Target, a zinc-binding PAAR domain-containing protein from Pseudomonas: MTYVVREGDSTTTGGVVLSASGSHMWEDRRLARMGDPVWCELCAQVGFIAQGNPTFIDELVAVATHGQAVRCGCADGTHHLIASQDQLQADMEATIDIPKDMAEKARKRAKHMTRARRKSHEPLA

Starting binder, a nanobody (both chains numbered sequentially): QVQLQESGGGLVQAGGSLRLSCAVSGITVSDYVMYWYRQAPGKQRELVAIIIRNGRQPYADSAKGRFTISRDNTKNTVYLQMDNLKPEDTAVYYCNADDSYEEYWGQGTQVTVSS

Backbone model:
């Protein structure tokens, strides 16, 4: 599926995309990208979008499409994004994993959001 | 200048209720993801509840079934309704606004639950 995921979209664990960092909107909701925070209802933690579609790049970060993975406290393969719209699509089905350095930043942000500690001065995007 | 002002804290007996308010100026609450956090003495600050821009409302396990986050866009205010309070809910409660680029914190309001 190439349908673009946006802020507020649901996930397979009953979660939701909390805040999307895309520079574009579709029907008043920002496009979600790799690294964006996602609530996982199953483990009650903030995780992050761990995959994106490399055929749709938004300011050097891949946009997330339907079925791509979220990393949270659950076992790998448990948590996937569910697009709520079927009009805006990436050009092709394609998946890349979040780069290690971006994953580390996303993981730190997600942990801080779950347990609000001293804020980092380095934003994820 | 952005300001988040929490109010509504106080002393309450176990089993009681409180409603916290976070009055916001300088930004529009519906443009931000709004959070409630709490920090008990000697503990790390922890997430309680979230209301995202589209109105969905995730809760931490400790809050589910007892607390309700809500937003009144006409008053530019976020609320935390806390029911069936327990001594372990005793903490300073903070509201937070985040849009992936900017983050703002309130000063906190003390909630004390006596047994």
């Amino acid at each position: 599926m190439t349908y673009v995921v946006r802020e507020g979209d649901s996930t397979t664990t009953g979660g939701v995309v909390l805040s999307a960092s895309g520079s574009h909107m579709w029907e008043d909701r920002r496009l979600a990208r790799m690294g964006d925070p996602v609530w996982c209802e199953l483990c009650a933690q903030v995780g992050f979008i761990a995959q994106g579609n490399p055929t749709f790049i938004d300011e050097l970060v891949a946009v997330a499409t339907h079925g791509q993975a979220v990393r949270c406290g659950c076992a790998d393969g448990t948590h996937h994004l569910i697009a709520s719209q079927d009009q805006l699509q990436a050009d092709m089905e394609a998946t890349i994993d979040i780069p290690k350095d971006m994953a580390e930043k996303a993981r730190k942000r997600a942990k801080h959001m779950t347990r609000a500690r001293r804020k980092s001065h380095e934003p994820l995007a | 200048q952005v300001q988040l002002q929490e109010s509504g804290g106080g002393l309450v007996q176990a089993g009681g209720s409180l409603r916290l308010s976070c009055a916001v100026s300088g930004i529009t609450v519906s443009d931000y993801v709004m959070y409630w956090y709490r920090q008990a003495p000697g503990k790390q600050r922890e997430l309680v509840a979230i209301i995202i821009r589209n109105g969905r409302q995730p809760y931490a396990d400790s809050a589910k079934g007892r607390f309700t986050i809500s937003r009144d866009n006409t008053k530019n205010t976020v609320y935390l309704q806390m029911d069936n309070l327990k001594p372990e809910d005793t903490a300073v409660y903070y509201c937070n606004a985040d849009d992936s680029y900017e983050e703002y914190w309130g000063q906190g309001t003390q909630v004390t639950v006596s047994s």

The site combined a patch of strands and loops, including target Glu7, Val16, Leu18 and Trp39, with a helix and adjoining loop around Arg109 to Ala116. The binder's CDR2 faced the patch, while its framework lay against Met113 to Ala116. All structures and binding outcomes here were computed, and none came from an experiment. Each trial modified the best design so far, called the template.

## Trial 1: R56L

With R56L, predicted binding dropped. Binder Arg56 in CDR2 had hydrogen-bonded to target Ser10 and the Gly15 backbone while resting on Val16. Leucine, whose side chain cannot hydrogen-bond, only grazed Gly8 and Val16, which probably explained the loss.

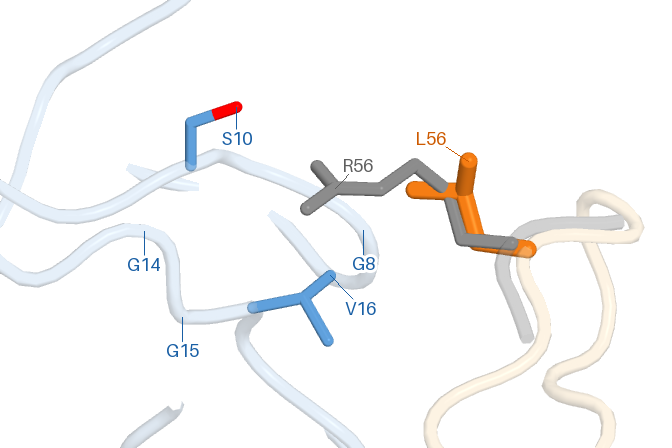
R56L near target Ser10, Gly15 and Val16, with the old side chain gray, the new one orange and target residues blue. In every panel, a dashed line is a polar contact in that particular model; only those that persist from model to model count as bonds in the text.

## Trial 2: Y35D/R56I/E103Q

After Y35D/R56I/E103Q, predicted binding was far worse than the template's. No reliable pose emerged. The mutations removed Arg56's polar tip and put a charge where CDR1 Tyr35 had met target Met113; CDR3 Glu103 had lacked a stable partner. Their effects could not be separated.

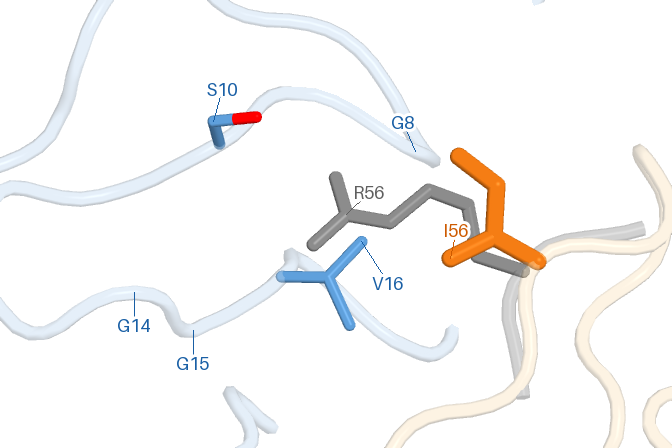
R56I, overlaid on the template's pose, near target Ser10, Gly15 and Val16.

## Trial 3: I50Q/R53N/R56T

I50Q/R53N/R56T made the binder much less sticky in the model, which could not place it confidently. In CDR2, Ile50 had packed against target Leu18, and Arg53 had formed a salt bridge with Glu7 and a hydrogen bond with Ser19. Neutral polar residues probably could not replace these contacts or those of Arg56.

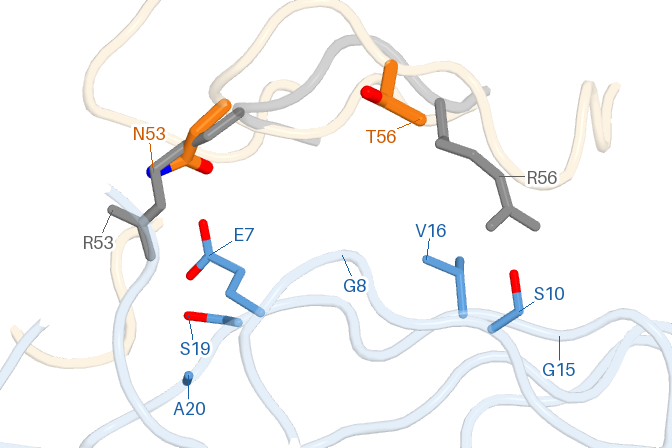
R53N and R56T, overlaid on the template's pose, near target Glu7, Ser10, Val16 and Ser19.

## Trial 4: V33L

Modeling suggested that V33L brought a large gain in affinity. CDR1 Val33 had brushed target Leu18 and Ser19, and the longer leucine also reached Met113. It may have filled this largely hydrophobic space better, though such light contacts hardly explained the size of the gain. This variant became the template.

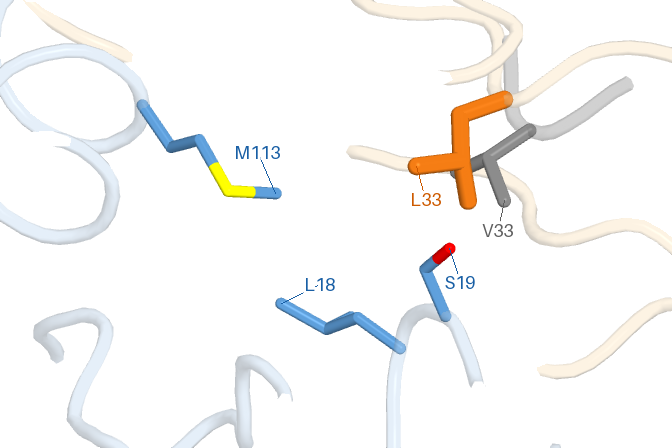
V33L near target Leu18, Ser19 and Met113.

## Trial 5: Y59L

In silico, the Y59L variant's affinity declined sharply. CDR2 Tyr59 had only skimmed target Trp39, yet the variant had no dependable pose. The tyrosine may have supported the binder's own structure.

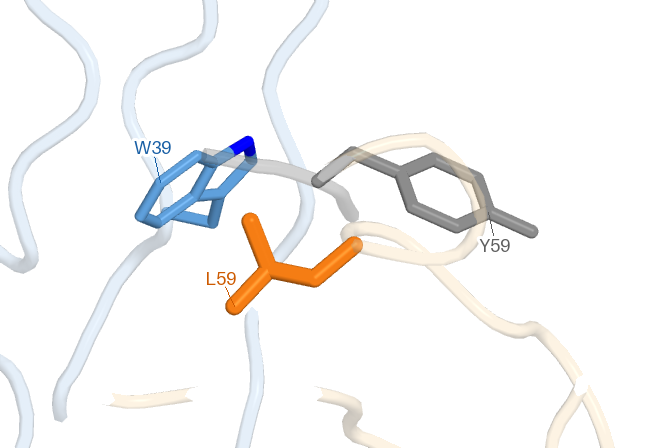
Y59L near target Trp39.

## Trial 6: I50Y

I50Y was flagged for a possible large loss of affinity. Binder Ile50 had sat against target Leu18, and with tyrosine no convincing complex formed. The ring was perhaps too bulky for that space.

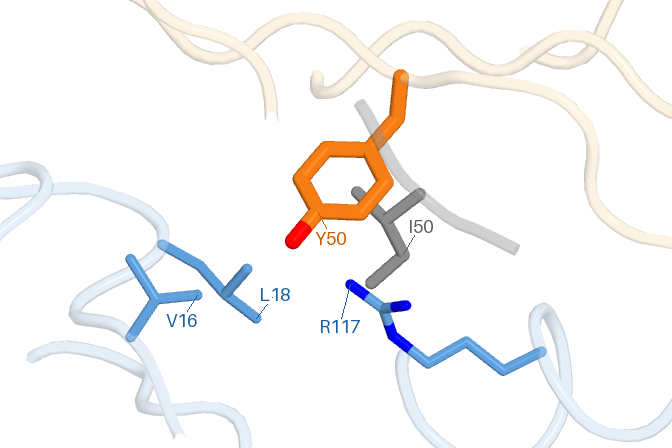
I50Y near target Val16, Leu18 and Arg117.

## Trial 7: L33N

Given L33N, predicted binding fell steeply. Asparagine traded leucine's light contacts for a hydrogen bond to the target's Leu18 backbone. The pose shifted, bringing binder Ile52 onto Val16 and letting binder Asn54 bond to the Gly8 backbone. These additions apparently did not make up for losing the nonpolar side chain.

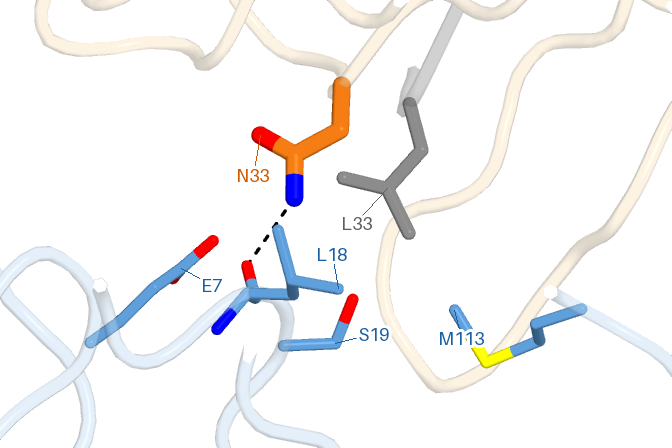
L33N near target Leu18, Ser19 and Met113.

## Trial 8: P58V/D99N/S100G

Computed binding after P58V/D99N/S100G was better than the template's. CDR2 Val58 packed against target Trp39 as proline had. In CDR3, position 99 stayed without a steady contact, and Gly100 gave up serine's hydrogen bonds to Ser19 and Arg109. Binder Leu33 settled onto Ser19, but the contacts singled out no cause. All three mutations were carried forward.

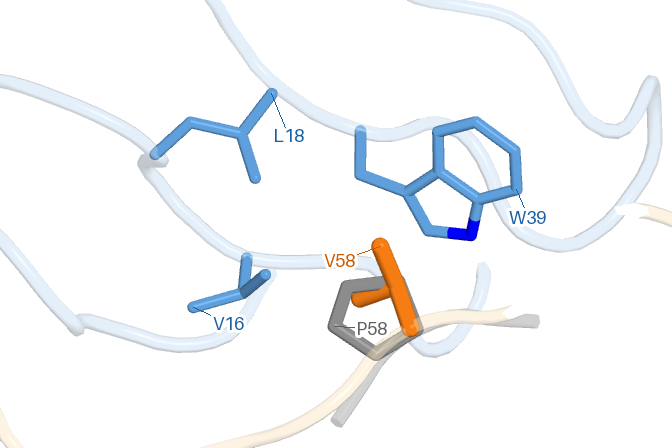
P58V near target Val16, Leu18 and Trp39.

## Trial 9: L33M/D98E/E103I

L33M/D98E/E103I left the modeled binder far less sticky. Met33 kept target Leu18 and Ser19 and added Met113. CDR3 Glu98 formed a salt bridge with Arg109, which aspartate had barely reached in this template, and packed against Leu124. Ile103 exchanged a hydrogen bond to His112 for contact with Ser120. Meanwhile, binder Arg53 lost its packing on Glu7 and Arg56 its bond to Gly15, so the new contacts may have come at CDR2's expense.

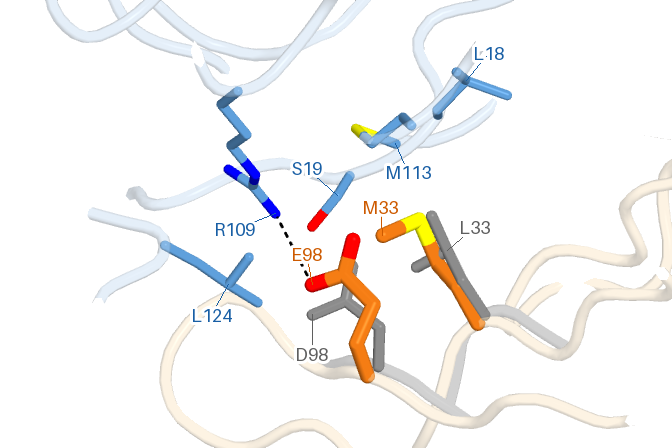
L33M and D98E near target Leu18, Arg109, Met113 and Leu124.

## Trial 10: L33V/V58L/N99D

Upon L33V/V58L/N99D, the model suggested a large loss of affinity and offered no trustworthy pose. Restoring Val33 undid the gain of trial 4, a plausible contributor. The longer Leu58 beside target Trp39 and the return of Asp99 were not tested alone.

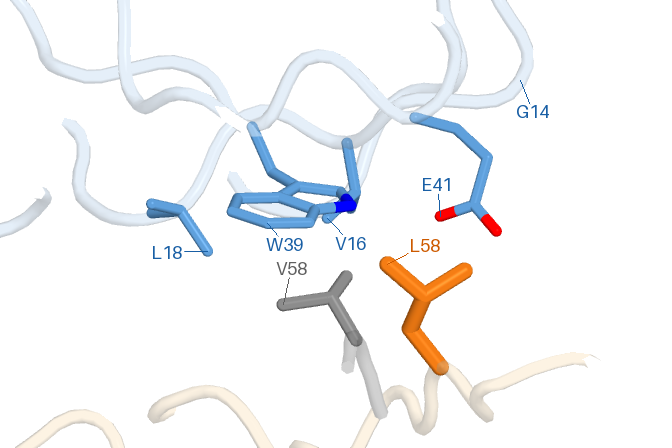
V58L near target Val16, Trp39 and Glu41.

## Trial 11: T28S

In silico, the T28S variant's affinity was about on par with the template's. Neither residue at this CDR1 position held a steady contact with the target. The template kept Thr28.

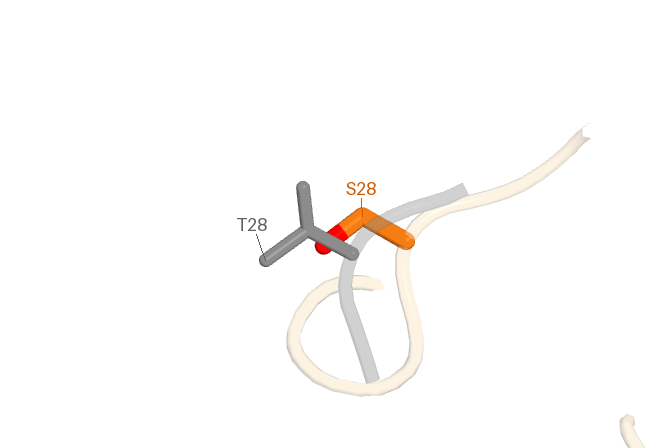
T28S, with no target residue close enough to draw.

## Trial 12: I50V

I50V was flagged for a possible steep drop in affinity. One carbon shorter than isoleucine, valine no longer held target Leu18. Binder Leu47 lost its packing on Thr114 and Arg56 its bond to Gly15, although Glu103 gained packing on His112. Together with trial 6, this suggested that position 50 needed a close fit in size.

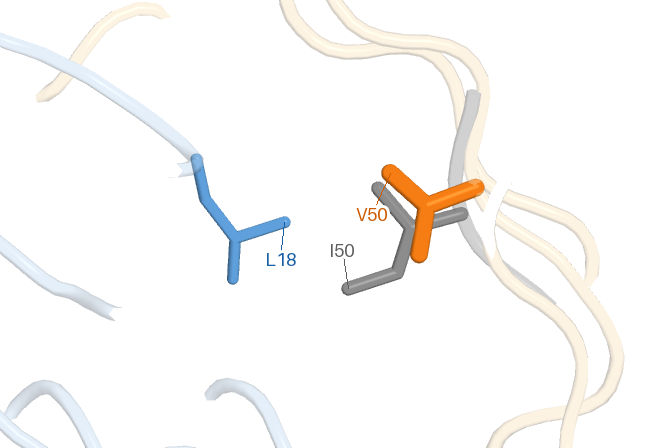
I50V near target Leu18.

## Trial 13: Y35A/Q57R/Y101W

With Y35A/Q57R/Y101W, predicted binding rose. Ala35 gave up tyrosine's contact with target Met113, CDR2 position 57 remained unengaged, and CDR3 Trp101 newly grazed Leu124. Binder Asp98 gained a salt bridge to Arg109 and Glu103 packed against His112, while Leu33 eased off Ser19 and Arg56 lost its bond to Gly15. CDR3 may have seated better against the helix, but no single mutation could be credited. This variant became the template.

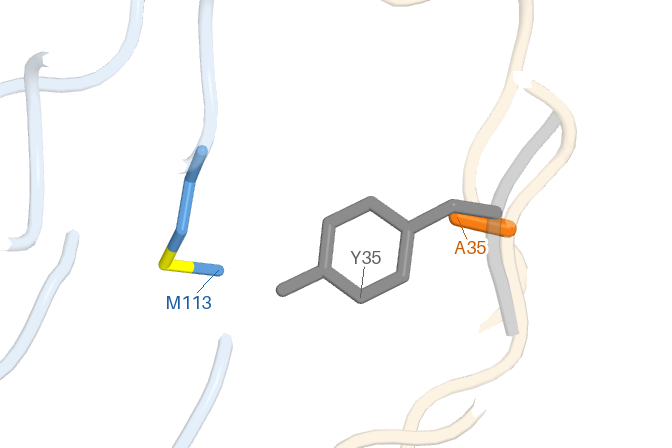
Y35A near target Met113.

## Trial 14: I50F/I52F/Y59F

After I50F/I52F/Y59F, computed binding was much worse than the template's, and the pose was uncertain. Both CDR2 isoleucines had packed against target Leu18, where two rings may have been too crowded. Phe59 also lacked the hydroxyl of the tyrosine beside Trp39.

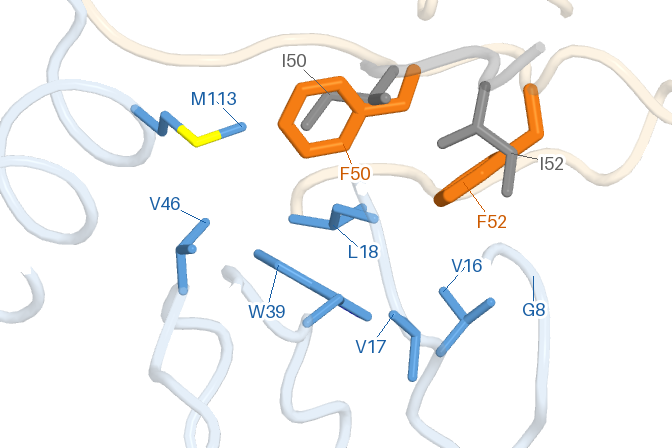
I50F and I52F near target Val16, Leu18, Trp39 and Met113.

## Trial 15: I52L/R53F/E102Y

I52L/R53F/E102Y made the binder far less sticky in the model, with no credible pose. Phenylalanine could not reproduce Arg53's bonds to target Glu7 and Ser19, a likely cost. However, Leu52 also altered a side chain facing Leu18, and Tyr102 replaced a CDR3 glutamate with no steady partner.

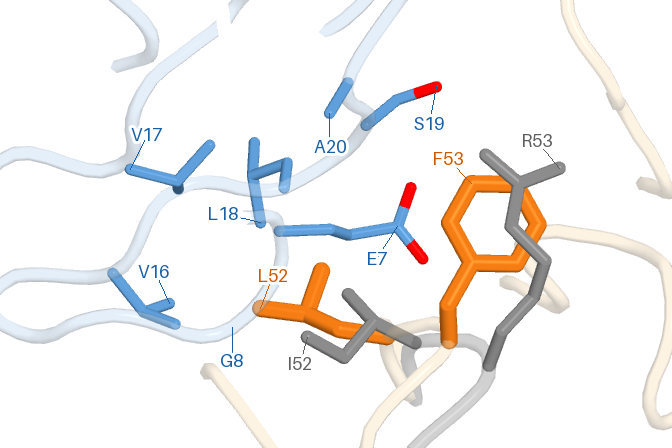
I52L and R53F, overlaid on the template's pose, near target Glu7, Leu18 and Ser19.

## Trial 16: Y59K

Modeling suggested that Y59K cost the binder affinity. Lysine skimmed target Trp39 as tyrosine had, and approached Glu41 without forming a salt bridge. Binder Lys64 lost its own bridge to Glu41, and Leu47 its packing on Thr114. As in trial 5, position 59 seemed to matter indirectly.

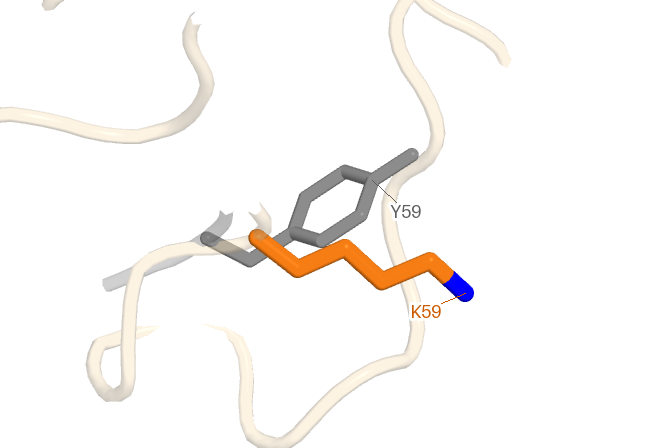
Y59K, with no target residue close enough to draw.

## Trial 17: I52L/Y59W/G100E

In silico, the I52L/Y59W/G100E variant's affinity declined. Leu52 kept target Leu18 and added Val16, Trp59 still only brushed Trp39, and binder Arg56 regained its bond to Gly15. Glu100 packed against Ser21 and bridged to Arg109, but lay near target Asp36, while binder Arg45 approached target Arg118. Repulsion between like charges may have outweighed the gains.

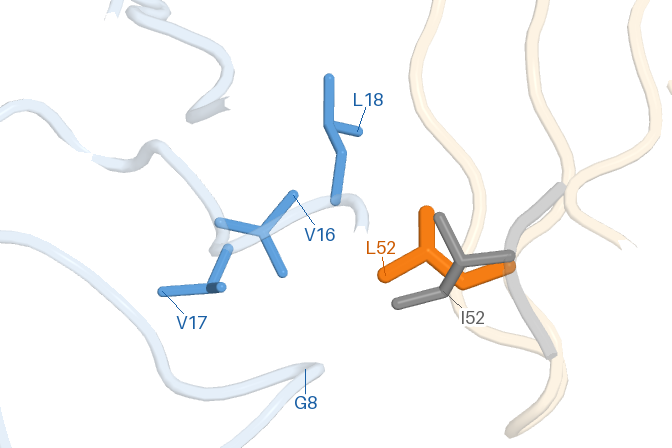
I52L near target Val16 and Leu18.

## What the predictions favored

The best design came from trial 13 and carried V33L/Y35A/Q57R/P58V/D99N/S100G/Y101W. It had a confidently modeled interface and far better predicted binding than the starting nanobody.

Final binder: QVQLQESGGGLVQAGGSLRLSCAVSGITVSDYLMAWYRQAPGKQRELVAIIIRNGRRVYADSAKGRFTISRDNTKNTVYLQMDNLKPEDTAVYYCNADNGWEEYWGQGTQVTVSS

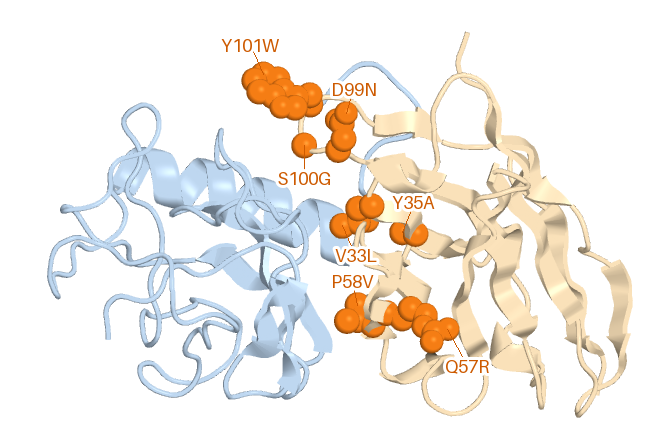
The final complex, with the target pale blue, the binder pale orange and side chains that differ from the start as orange spheres.

The predictions favored medium-sized aliphatic side chains around target Leu18: Leu33, Ile50 and Ile52, with Val58 against Trp39 nearby. Around these, they favored long, positive side chains, with Arg53 pairing with Glu7, Arg56 bonding to Ser10 and the Gly8 backbone, and Lys64 pairing with Glu41.

On the helix, acidic binder residues Asp98 and Glu103 met Arg109 and His112. Framework residues Tyr37, Gln44, Arg45, Leu47 and Trp105, never mutated, held the target's Met113 to Ala116 stretch through packing and hydrogen bonds.

The predictions argued against resizing Ile50, putting a smaller or polar residue at 33, and replacing Tyr59 or Arg56. Less certainly, because the evidence came from combined mutations, they discouraged removing Arg53 or placing an acid at 100, near target Asp36.